A glutamine in a loop of the target lies at the heart of this binding site, where the heavy-chain loops of an antibody Fv converge on it while the light chain rests against a neighbouring helix. The target is an ArsC family transcriptional regulator from Chlamydiia, or possibly one domain of it. Every structure and outcome described here is a computed prediction, and none has been measured.

Target sequence: MKLYVYDKCSTCKKAISFLKRIECEVIIENIKKNPPTEDELFAMLTFFNGNKKKLINTSGLLYKELNLKEKIETMETKELISLLSKNGMLIKRPFLISQNRGLVGFKEEEWQQFFKPKLRP

Starting Fv: VH: QVQLVQSGAEVKKPGASVKVSCKASGYTFDDLLFHWVRQAPGQGLEYMGWINLDSGATNYAQKFQGRVTMTRDTSISTVYMEVRRLRSDDTAVYYCATNNPFITVWGQGTLVTVSS VL: DIVMTQSPSSLSASVGDRVTITCRASQNIHINLHWYQHEPGKAPKLLIYAVSHLKGGVTSRFSGSGSGTDFTLTISTLQPEDFATYYCLQEYNQILTFGGGTKVDIK

In silico complex, binder last:
């Protein structure tokens, strides 16, 4: 499992603290220096059923400069994914991904549900 | 590299059960799903369901609900798929596969023949 | 379970032809559609995932398009190694579903 974070991000710190409390080890990556690959971004997009807005950090300067609010729904998926893979600060963080699922952003309840094991006796 | 090795071919009579194993090696991932897919002679690929190796969680395609059981043994990195009340139309090659994050690694397949 | 209707079930084509294969889903699956190539005696091979993203190492002769319920796999210039059976696979639900397959025979 990989966790993409930015060191000055308070929600990323909350996610790291959560993982420590549950004793879950992950590979930590700097989202600015080593953004998620196109493959990882496509995977995350499928986990959220093509909802492009889920992947995007709408609070950032670059989001505003590129006028993405007006462009997201008409932009080709390949173009958006390429843009995100080259501009890690555009990507919603923390960005948690495994082989079969993932999460973006930190909400305690979502993270508790994500790590709750499904067991079958 | 991840490798999936399945148990050998089996011949069964109608009404019997079969249990196919799939052992994973060379992986370093947790939260790994194992998918089961079969192909009857002259037919297409048919999805059966999945099991999570770590949690033991399962989900079965509607056609197999009630006849198929998937289990795992984490100590030997192995999943099992059992089909009960076998019929002649259960004759197929059964595959296990893993996603990363999409299905890309497959076992060699296990031929199960159901005949009178 | 989601039904995937794939067409045609078989086709014959010559080396160099453009081949188009379609899948239709029984409900909106957004972009959760993948394409596999299956040769007899081999494991299925992932070609394209998320409708249009080419798996690494796969030749650019393959392309995919569509969204929602209607999806297309295209082979731009058919080669001898491309005769195989092709399957779409939906991964929108927890239970995946293959299309019925398209057998591509080379004349």
């Amino acid at each position: 499992m990989k966790l993409y974070v930015y060191d000055k991000c308070s929600t990323c710190k909350k996610a790291i603290s959560f993982l420590k409390r549950i004793e879950c080890e992950v590979i930590i990556e700097n989202i600015k220096k080593n953004p998620p690959t196109e493959d990882e971004l496509f995977a995350m997009l499928t986990f959220f059923n093509g909802n492009k807005k889920k992947l995007i950090n709408t609070s950032g300067l670059l989001y505003k400069e590129l006028n993405l609010k007006e462009k997201i729904e008409t932009m080709e998926t390949k173009e958006l994914i390429s843009l995100l893979s080259k501009n890690g600060m555009l990507i919603k963080r923390p960005f948690l991904i495994s082989q079969n699922r993932g999460l973006v952003g930190f909400k305690e309840e979502e993270w508790q549900q994500f790590f709750k094991p499904k067991l079958r006796p | 590299q991840v490798q999936l090795v399945q148990s050998g071919a089996e011949v069964k009579k109608p009404g019997a059960s079969v249990k196919v194993s799939c052992k994973a090696s060379g992986y370093t991932f947790d939260d790994l799903l194992f998918h089961w897919v079969r192909q009857a002679p002259g037919q297409g690929l048919e999805y059966m369901g999945w099991i999570n190796l770590d949690s033991g969680a399962t989900n079965y395609a509607q056609k197999f609900q009630g006849r198929v059981t998937m289990t795992r043994d984490t100590s030997i990195s192995t999943v099992y798929m059992e089909v009960r009340r076998l019929r002649s139309d259960d004759t197929a090659v059964y595959y296990c596969a893993t996603n990363n994050p999409f299905i890309t690694v497959w076992g060699q397949g296990t031929l199960v023949t159901v005949s009178s | 379970d989601i039904v995937m209707t794939q067409s045609p079930s078989s086709l014959s084509a010559s080396v160099g032809d453009r081949v188009t294969i379609t899948c239709r889903a029984s409900q909106n699956i957004h972009i959760n559609l993948h394409w596999y190539q299956h040769e007899p005696g081999k494991a299925p091979k992932l070609l394209i995932y998320a409708v249009s993203h080419l798996k690494g190492g796969v030749t650019s002769r393959f392309s995919g398009s569509g969204s929602g319920t209607d999806f297309t796999l295209t082979i731009s210039t058919l080669q001898p190694e491309d005769f195989a059976t092709y399957y779409c696979l939906q991964e929108y639900n927890q239970i995946l579903t293959f299309g019925g397959g398209t057998k591509v025979d080379i004349k």

Binder residues are marked HC (heavy chain) or LC (light chain) and numbered sequentially along each chain, without an antibody numbering scheme. The glutamine is target Q99, in the loop from S98 to R101, and the helix includes target D39, F42, A43 and T46. Each mutant is built on the best design so far, the incumbent, and compared with it.

The first mutant carries HC F102W, in CDR-H3, where the phenylalanine lies against target A43 and T46. It is predicted to bind worse than the starting design. Tryptophan touches the same residues and finds no new partner, so its larger ring probably adds bulk that this patch of helix cannot use.

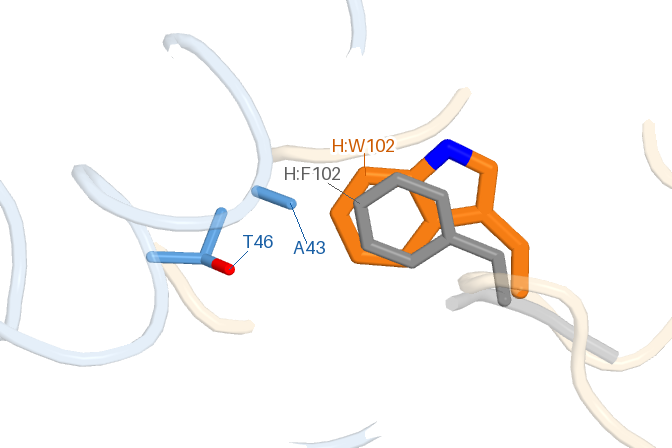
HC F102W beside target A43 and T46, with the old side chain gray, the new one orange and target residues blue. In every panel, a dashed line is a polar contact in that particular model; the text goes by what most predictions agree on, which may be fewer bonds.

HC D31N and HC L33F come together in CDR-H1. The aspartate packs against target M1 and S98, hydrogen bonds to S98 and N100, and forms a salt bridge with R101; the leucine touches target N100. This mutant scores far below the incumbent and has no reliable bound structure. Lost charge or crowding by the new ring could be responsible, and the pair cannot distinguish them.

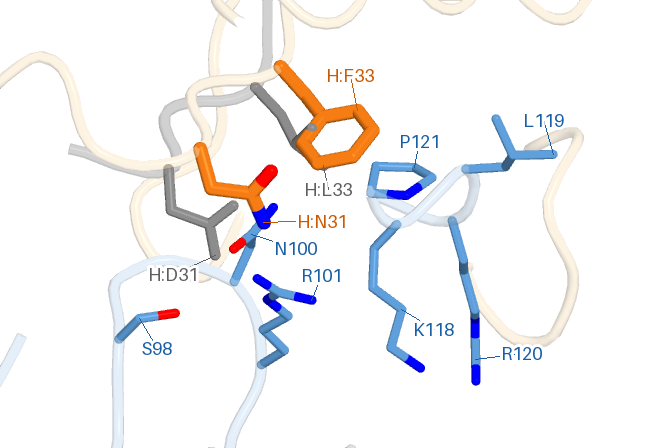
HC D31N and HC L33F with target S98, N100, R101 and K118 to P121.

The next mutant combines HC A57E, at a CDR-H2 position that only grazes target K118, with HC N99T, whose asparagine hydrogen bonds to the backbone of target Q99. It is predicted to bind better and becomes the incumbent, so both edits are carried forward. Threonine keeps the hydrogen bond, while the glutamate makes no lasting contact. Elsewhere, HC F29 now reaches target I27, and HC D30 forms a salt bridge with target K118. The benefit may come from a subtle repositioning of CDR-H1, but neither edit can claim it alone.

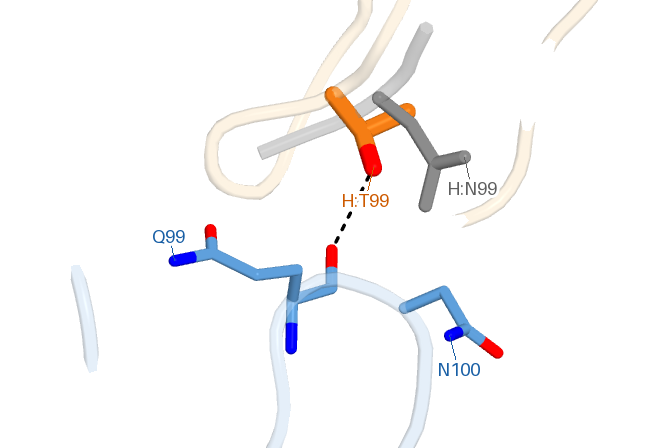
HC N99T beside target Q99 and N100.

HC D31H is paired with LC N32G. The first replaces the aspartate that engages target S98, N100 and R101, and the second a CDR-L1 asparagine that touches target T46 and hydrogen bonds to N49. The combination is predicted to be severely damaging, with no dependable placement on the target. Histidine lacks the negative charge and glycine has no side chain, so polar contacts may be failing on both chains at once.

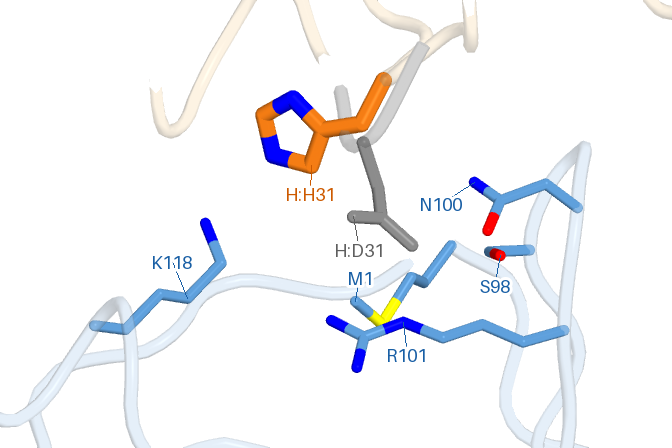
HC D31H overlaid on the incumbent's pose, with target M1, S98, N100, R101 and K118.

HC T99E changes the threonine that hydrogen bonds to the backbone of target Q99. Binding is predicted to be much worse. Glutamate merely brushes target Q99 and N100, and the hydrogen bond is gone. Asparagine and threonine can each donate a hydrogen bond from a short side chain, whereas charged glutamate is longer and can only accept one, which may explain the mismatch.

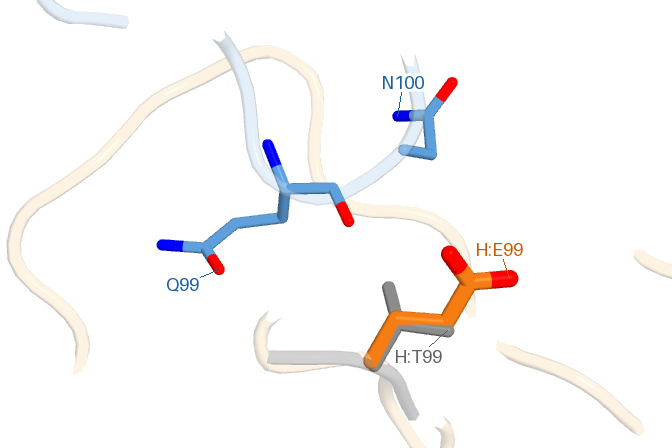
HC T99E beside target Q99 and N100.

HC D31N is next made alone, at the aspartate bonded to target S98, N100 and R101. The mutant scores below the incumbent. Of the original contacts, only the backbone hydrogen bond to target N100 survives. HC F29 also leaves target I27, and a new hydrogen bond from LC H30 to the backbone of target N49 does not compensate. Because asparagine is nearly the same shape as aspartate, the charge is the likely missing ingredient. The loss is smaller than it was alongside HC L33F, hinting that the phenylalanine had a cost of its own.

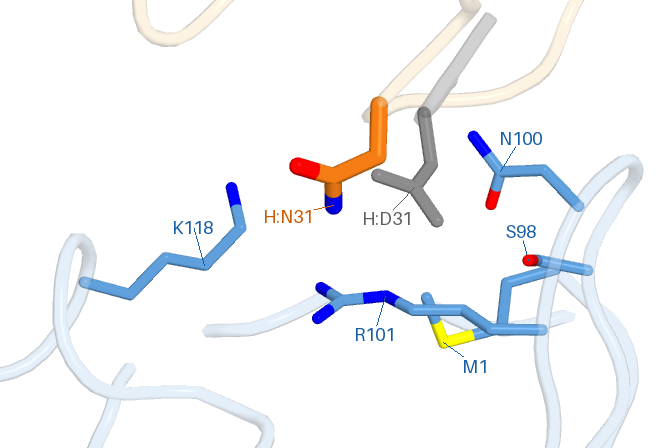
HC D31N with target M1, S98, N100, R101 and K118.

Another mutant joins HC D30A to LC I31K. The aspartate hydrogen bonds to the backbone of target M1 and pairs with K118, while the isoleucine nestles against target L45, T46 and G50. Together the edits are predicted to bind far worse, and the complex cannot be modelled with confidence. Removing a salt bridge and putting a charge into a largely nonpolar contact are both plausible causes.

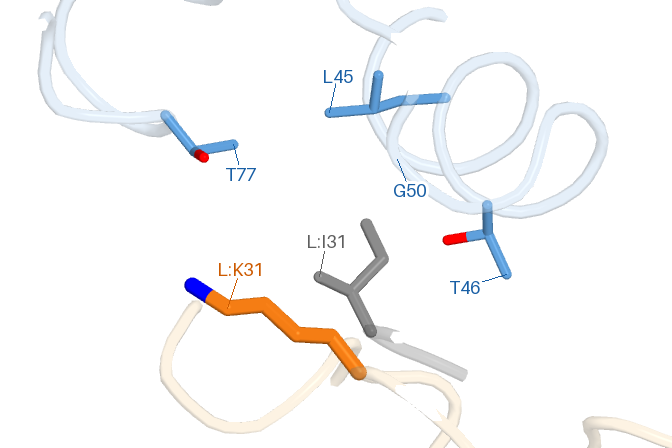
LC I31K with target L45, T46, G50 and T77.

LC H53K alters a CDR-L2 histidine that rests on target F42. This single edit is predicted to be highly damaging and leaves no trustworthy pose. Target E38 and D39 might seem inviting partners for lysine, but target K78 is also nearby, and a long, charged chain may cover an aromatic ring poorly. Without a reliable structure, the cause remains uncertain.

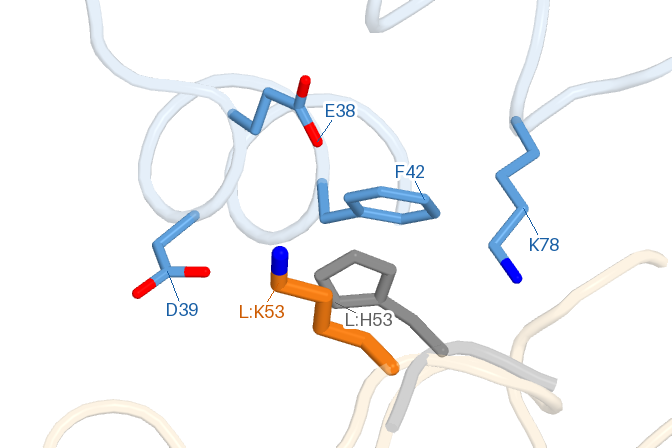
LC H53K with target E38, D39, F42 and K78.

In the same loop, LC A50F enlarges an alanine that makes only glancing contact with target F42 and T46. The mutant falls far below the incumbent in predicted binding, with no well-defined bound arrangement. A light contact need not mean spare room: the methyl group probably faces a gap too narrow for a phenyl ring.

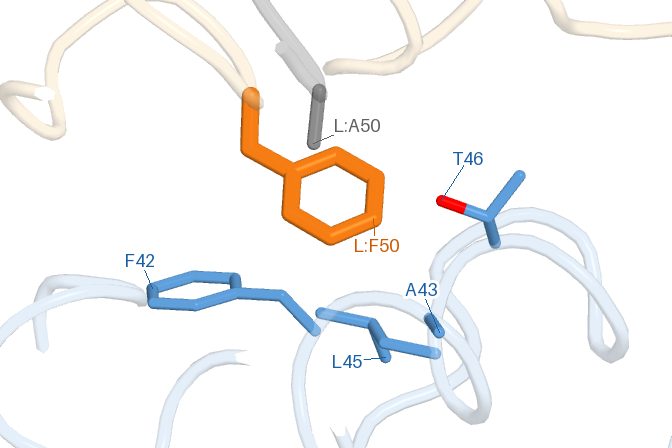
LC A50F with target F42, A43, L45 and T46.

HC F102L returns to the phenylalanine on target A43 and T46. It is predicted to bind worse. Leucine holds no steady contact with the target, and gains elsewhere do not make up for it: HC P101 meets target Q99, LC A50 packs against F42, and LC K55 forms a salt bridge with D39. With tryptophan also disfavored, phenylalanine appears to have the size and flat shape that suit this spot.

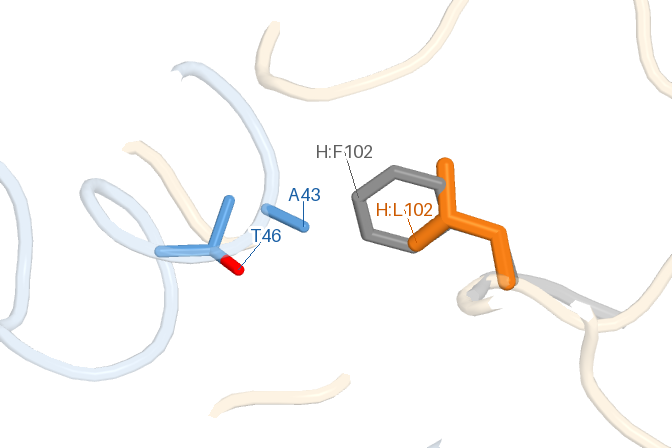
HC F102L beside target A43 and T46.

HC D31S puts a small hydroxyl side chain in place of the carboxylate that bonds to target S98, N100 and R101. The result scores far below the incumbent, and no convincing complex emerges. Serine gives up both the charge and the reach of aspartate, which may be why it fares worse than asparagine did alone.

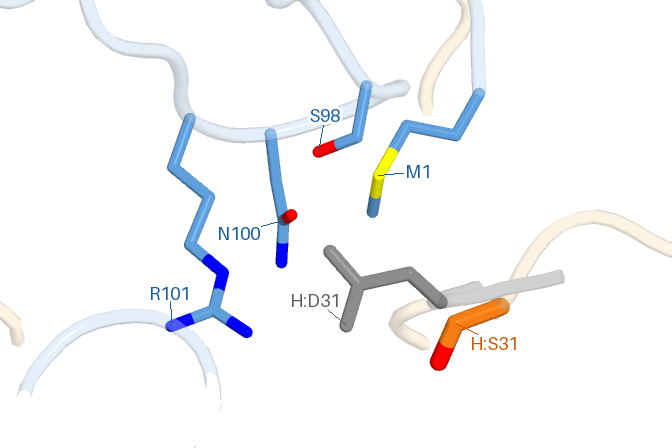
HC D31S with target M1, S98, N100 and R101.

HC D31N is then combined with HC T99S, changing both the partner of target R101 and the threonine bonded to the backbone of target Q99. This mutant is predicted to bind much worse, and its position on the target is unresolved. HC D31N alone cost less, so the threonine's methyl group may help orient its hydroxyl, at least when the aspartate is absent.

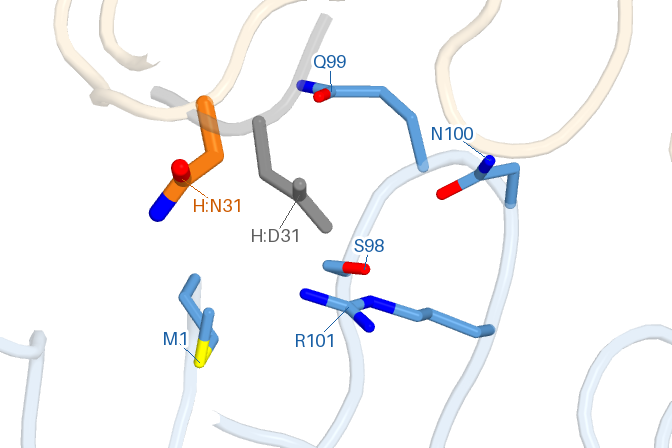
HC D31N with target M1 and the loop from S98 to R101.

HC F29L and LC H53Q each replace a ring. The phenylalanine touches target K2, I27 and Q99, and the histidine lies on target F42. The pair is predicted to be tolerated, scoring about level with the incumbent, and is not carried forward. Leucine retains only the contact with target Q99, while glutamine still packs against F42. Unless the edits offset each other, the contacts with target K2 and I27 seem dispensable, and a neutral amide can stand in for histidine where lysine could not.

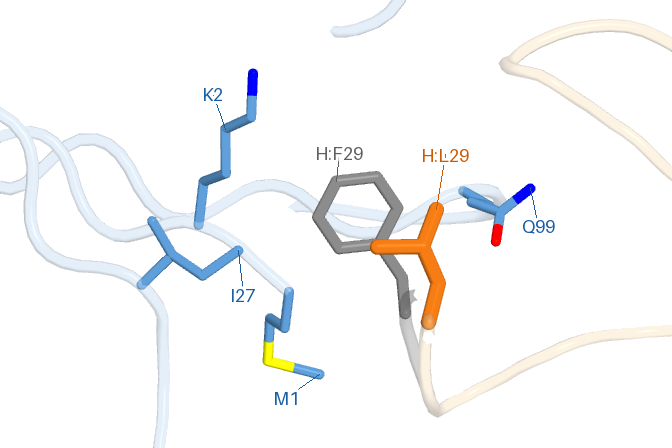
HC F29L with target M1, K2, I27 and Q99.

HC P101N is tried with LC H53Y, replacing the CDR-H3 proline against target A43 and the histidine against target F42. The mutant scores far below the incumbent and yields no credible binding mode. Tyrosine may be too large beside target F42, or asparagine may suit the proline's site poorly; the result does not separate these explanations.

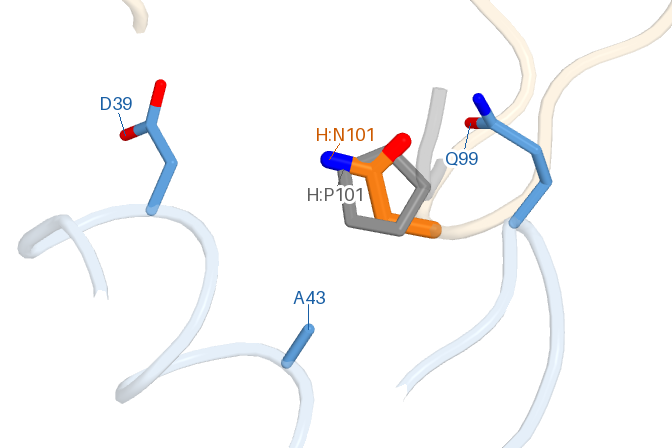
HC P101N overlaid on the incumbent's pose, with target D39, A43 and Q99.

HC S55D and HC P101A change a CDR-H2 serine at the fringe of target P117 and the proline that touches target A43. Predicted binding is worse. The new aspartate packs against target P117, the alanine backbone hydrogen bonds to target Q99, and LC H30 bonds to the backbone of target N49. However, the contact with target A43 disappears, HC F29 leaves target I27, and HC D31 loses a hydrogen bond to target N100. These losses apparently outweigh the gains, though neither edit is isolated.

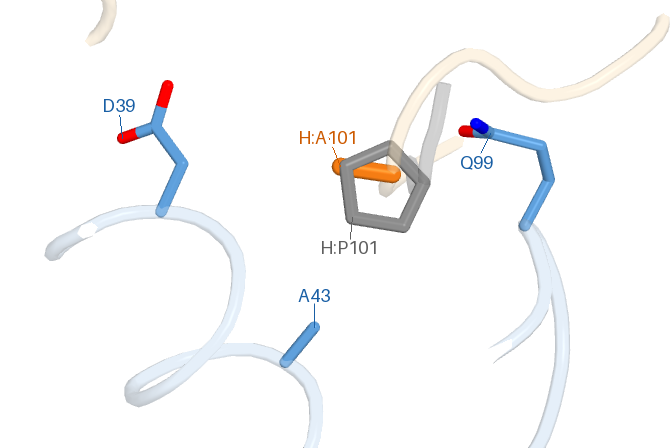
HC P101A with target D39, A43 and Q99.

HC P101Y changes the same proline on target A43, with no accompanying edit. It is predicted to be advantageous, and the mutant becomes the incumbent. Tyrosine packs against target E40, A43, I97, S98 and Q99 and hydrogen bonds to E40. Its backbone also bonds to target Q99, including a main-chain to main-chain link, although HC F29 loses touch with target I27. Replacing proline frees a backbone NH, but alanine and asparagine offer that too. The likely advantage is a ring large enough to span the space between helix and loop, tipped with a hydroxyl that suits the glutamate.

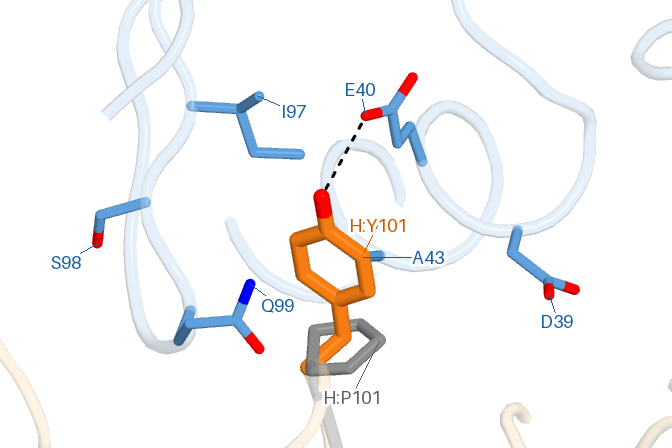
HC P101Y with target D39, E40, A43, I97, S98 and Q99.

This incumbent, carrying HC A57E, HC N99T and HC P101Y, is the best design overall. It is predicted to bind far better than the starting Fv, although its modelled interface is only moderately confident.

Final Fv: VH: QVQLVQSGAEVKKPGASVKVSCKASGYTFDDLLFHWVRQAPGQGLEYMGWINLDSGETNYAQKFQGRVTMTRDTSISTVYMEVRRLRSDDTAVYYCATTNYFITVWGQGTLVTVSS VL: DIVMTQSPSSLSASVGDRVTITCRASQNIHINLHWYQHEPGKAPKLLIYAVSHLKGGVTSRFSGSGSGTDFTLTISTLQPEDFATYYCLQEYNQILTFGGGTKVDIK

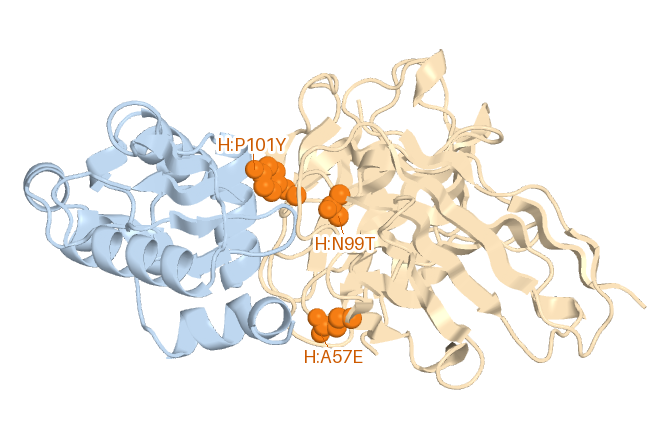
The final complex, with the target pale blue, the binder pale orange and side chains that differ from the start shown as orange spheres.

Against this target, the predictions favor aspartate at HC 31, facing target S98, N100 and R101; tyrosine at HC 101, reaching from target Q99 to E40; and phenylalanine at HC 102, on target A43 and T46. HC 99 appears to suit a short polar residue such as threonine, although its bond to target Q99 is not evident in the final model. On the light chain, they favor a small residue at LC 50 and histidine or perhaps glutamine at LC 53, beside target F42. HC D30, HC L33, LC I31 and LC N32 are sensible to retain, with the caution that each was changed only in a pair. The edits they disfavor remove the charge at HC 31, resize HC 102, or place glutamate at HC 99, a bulky ring at LC 50 or lysine at LC 53.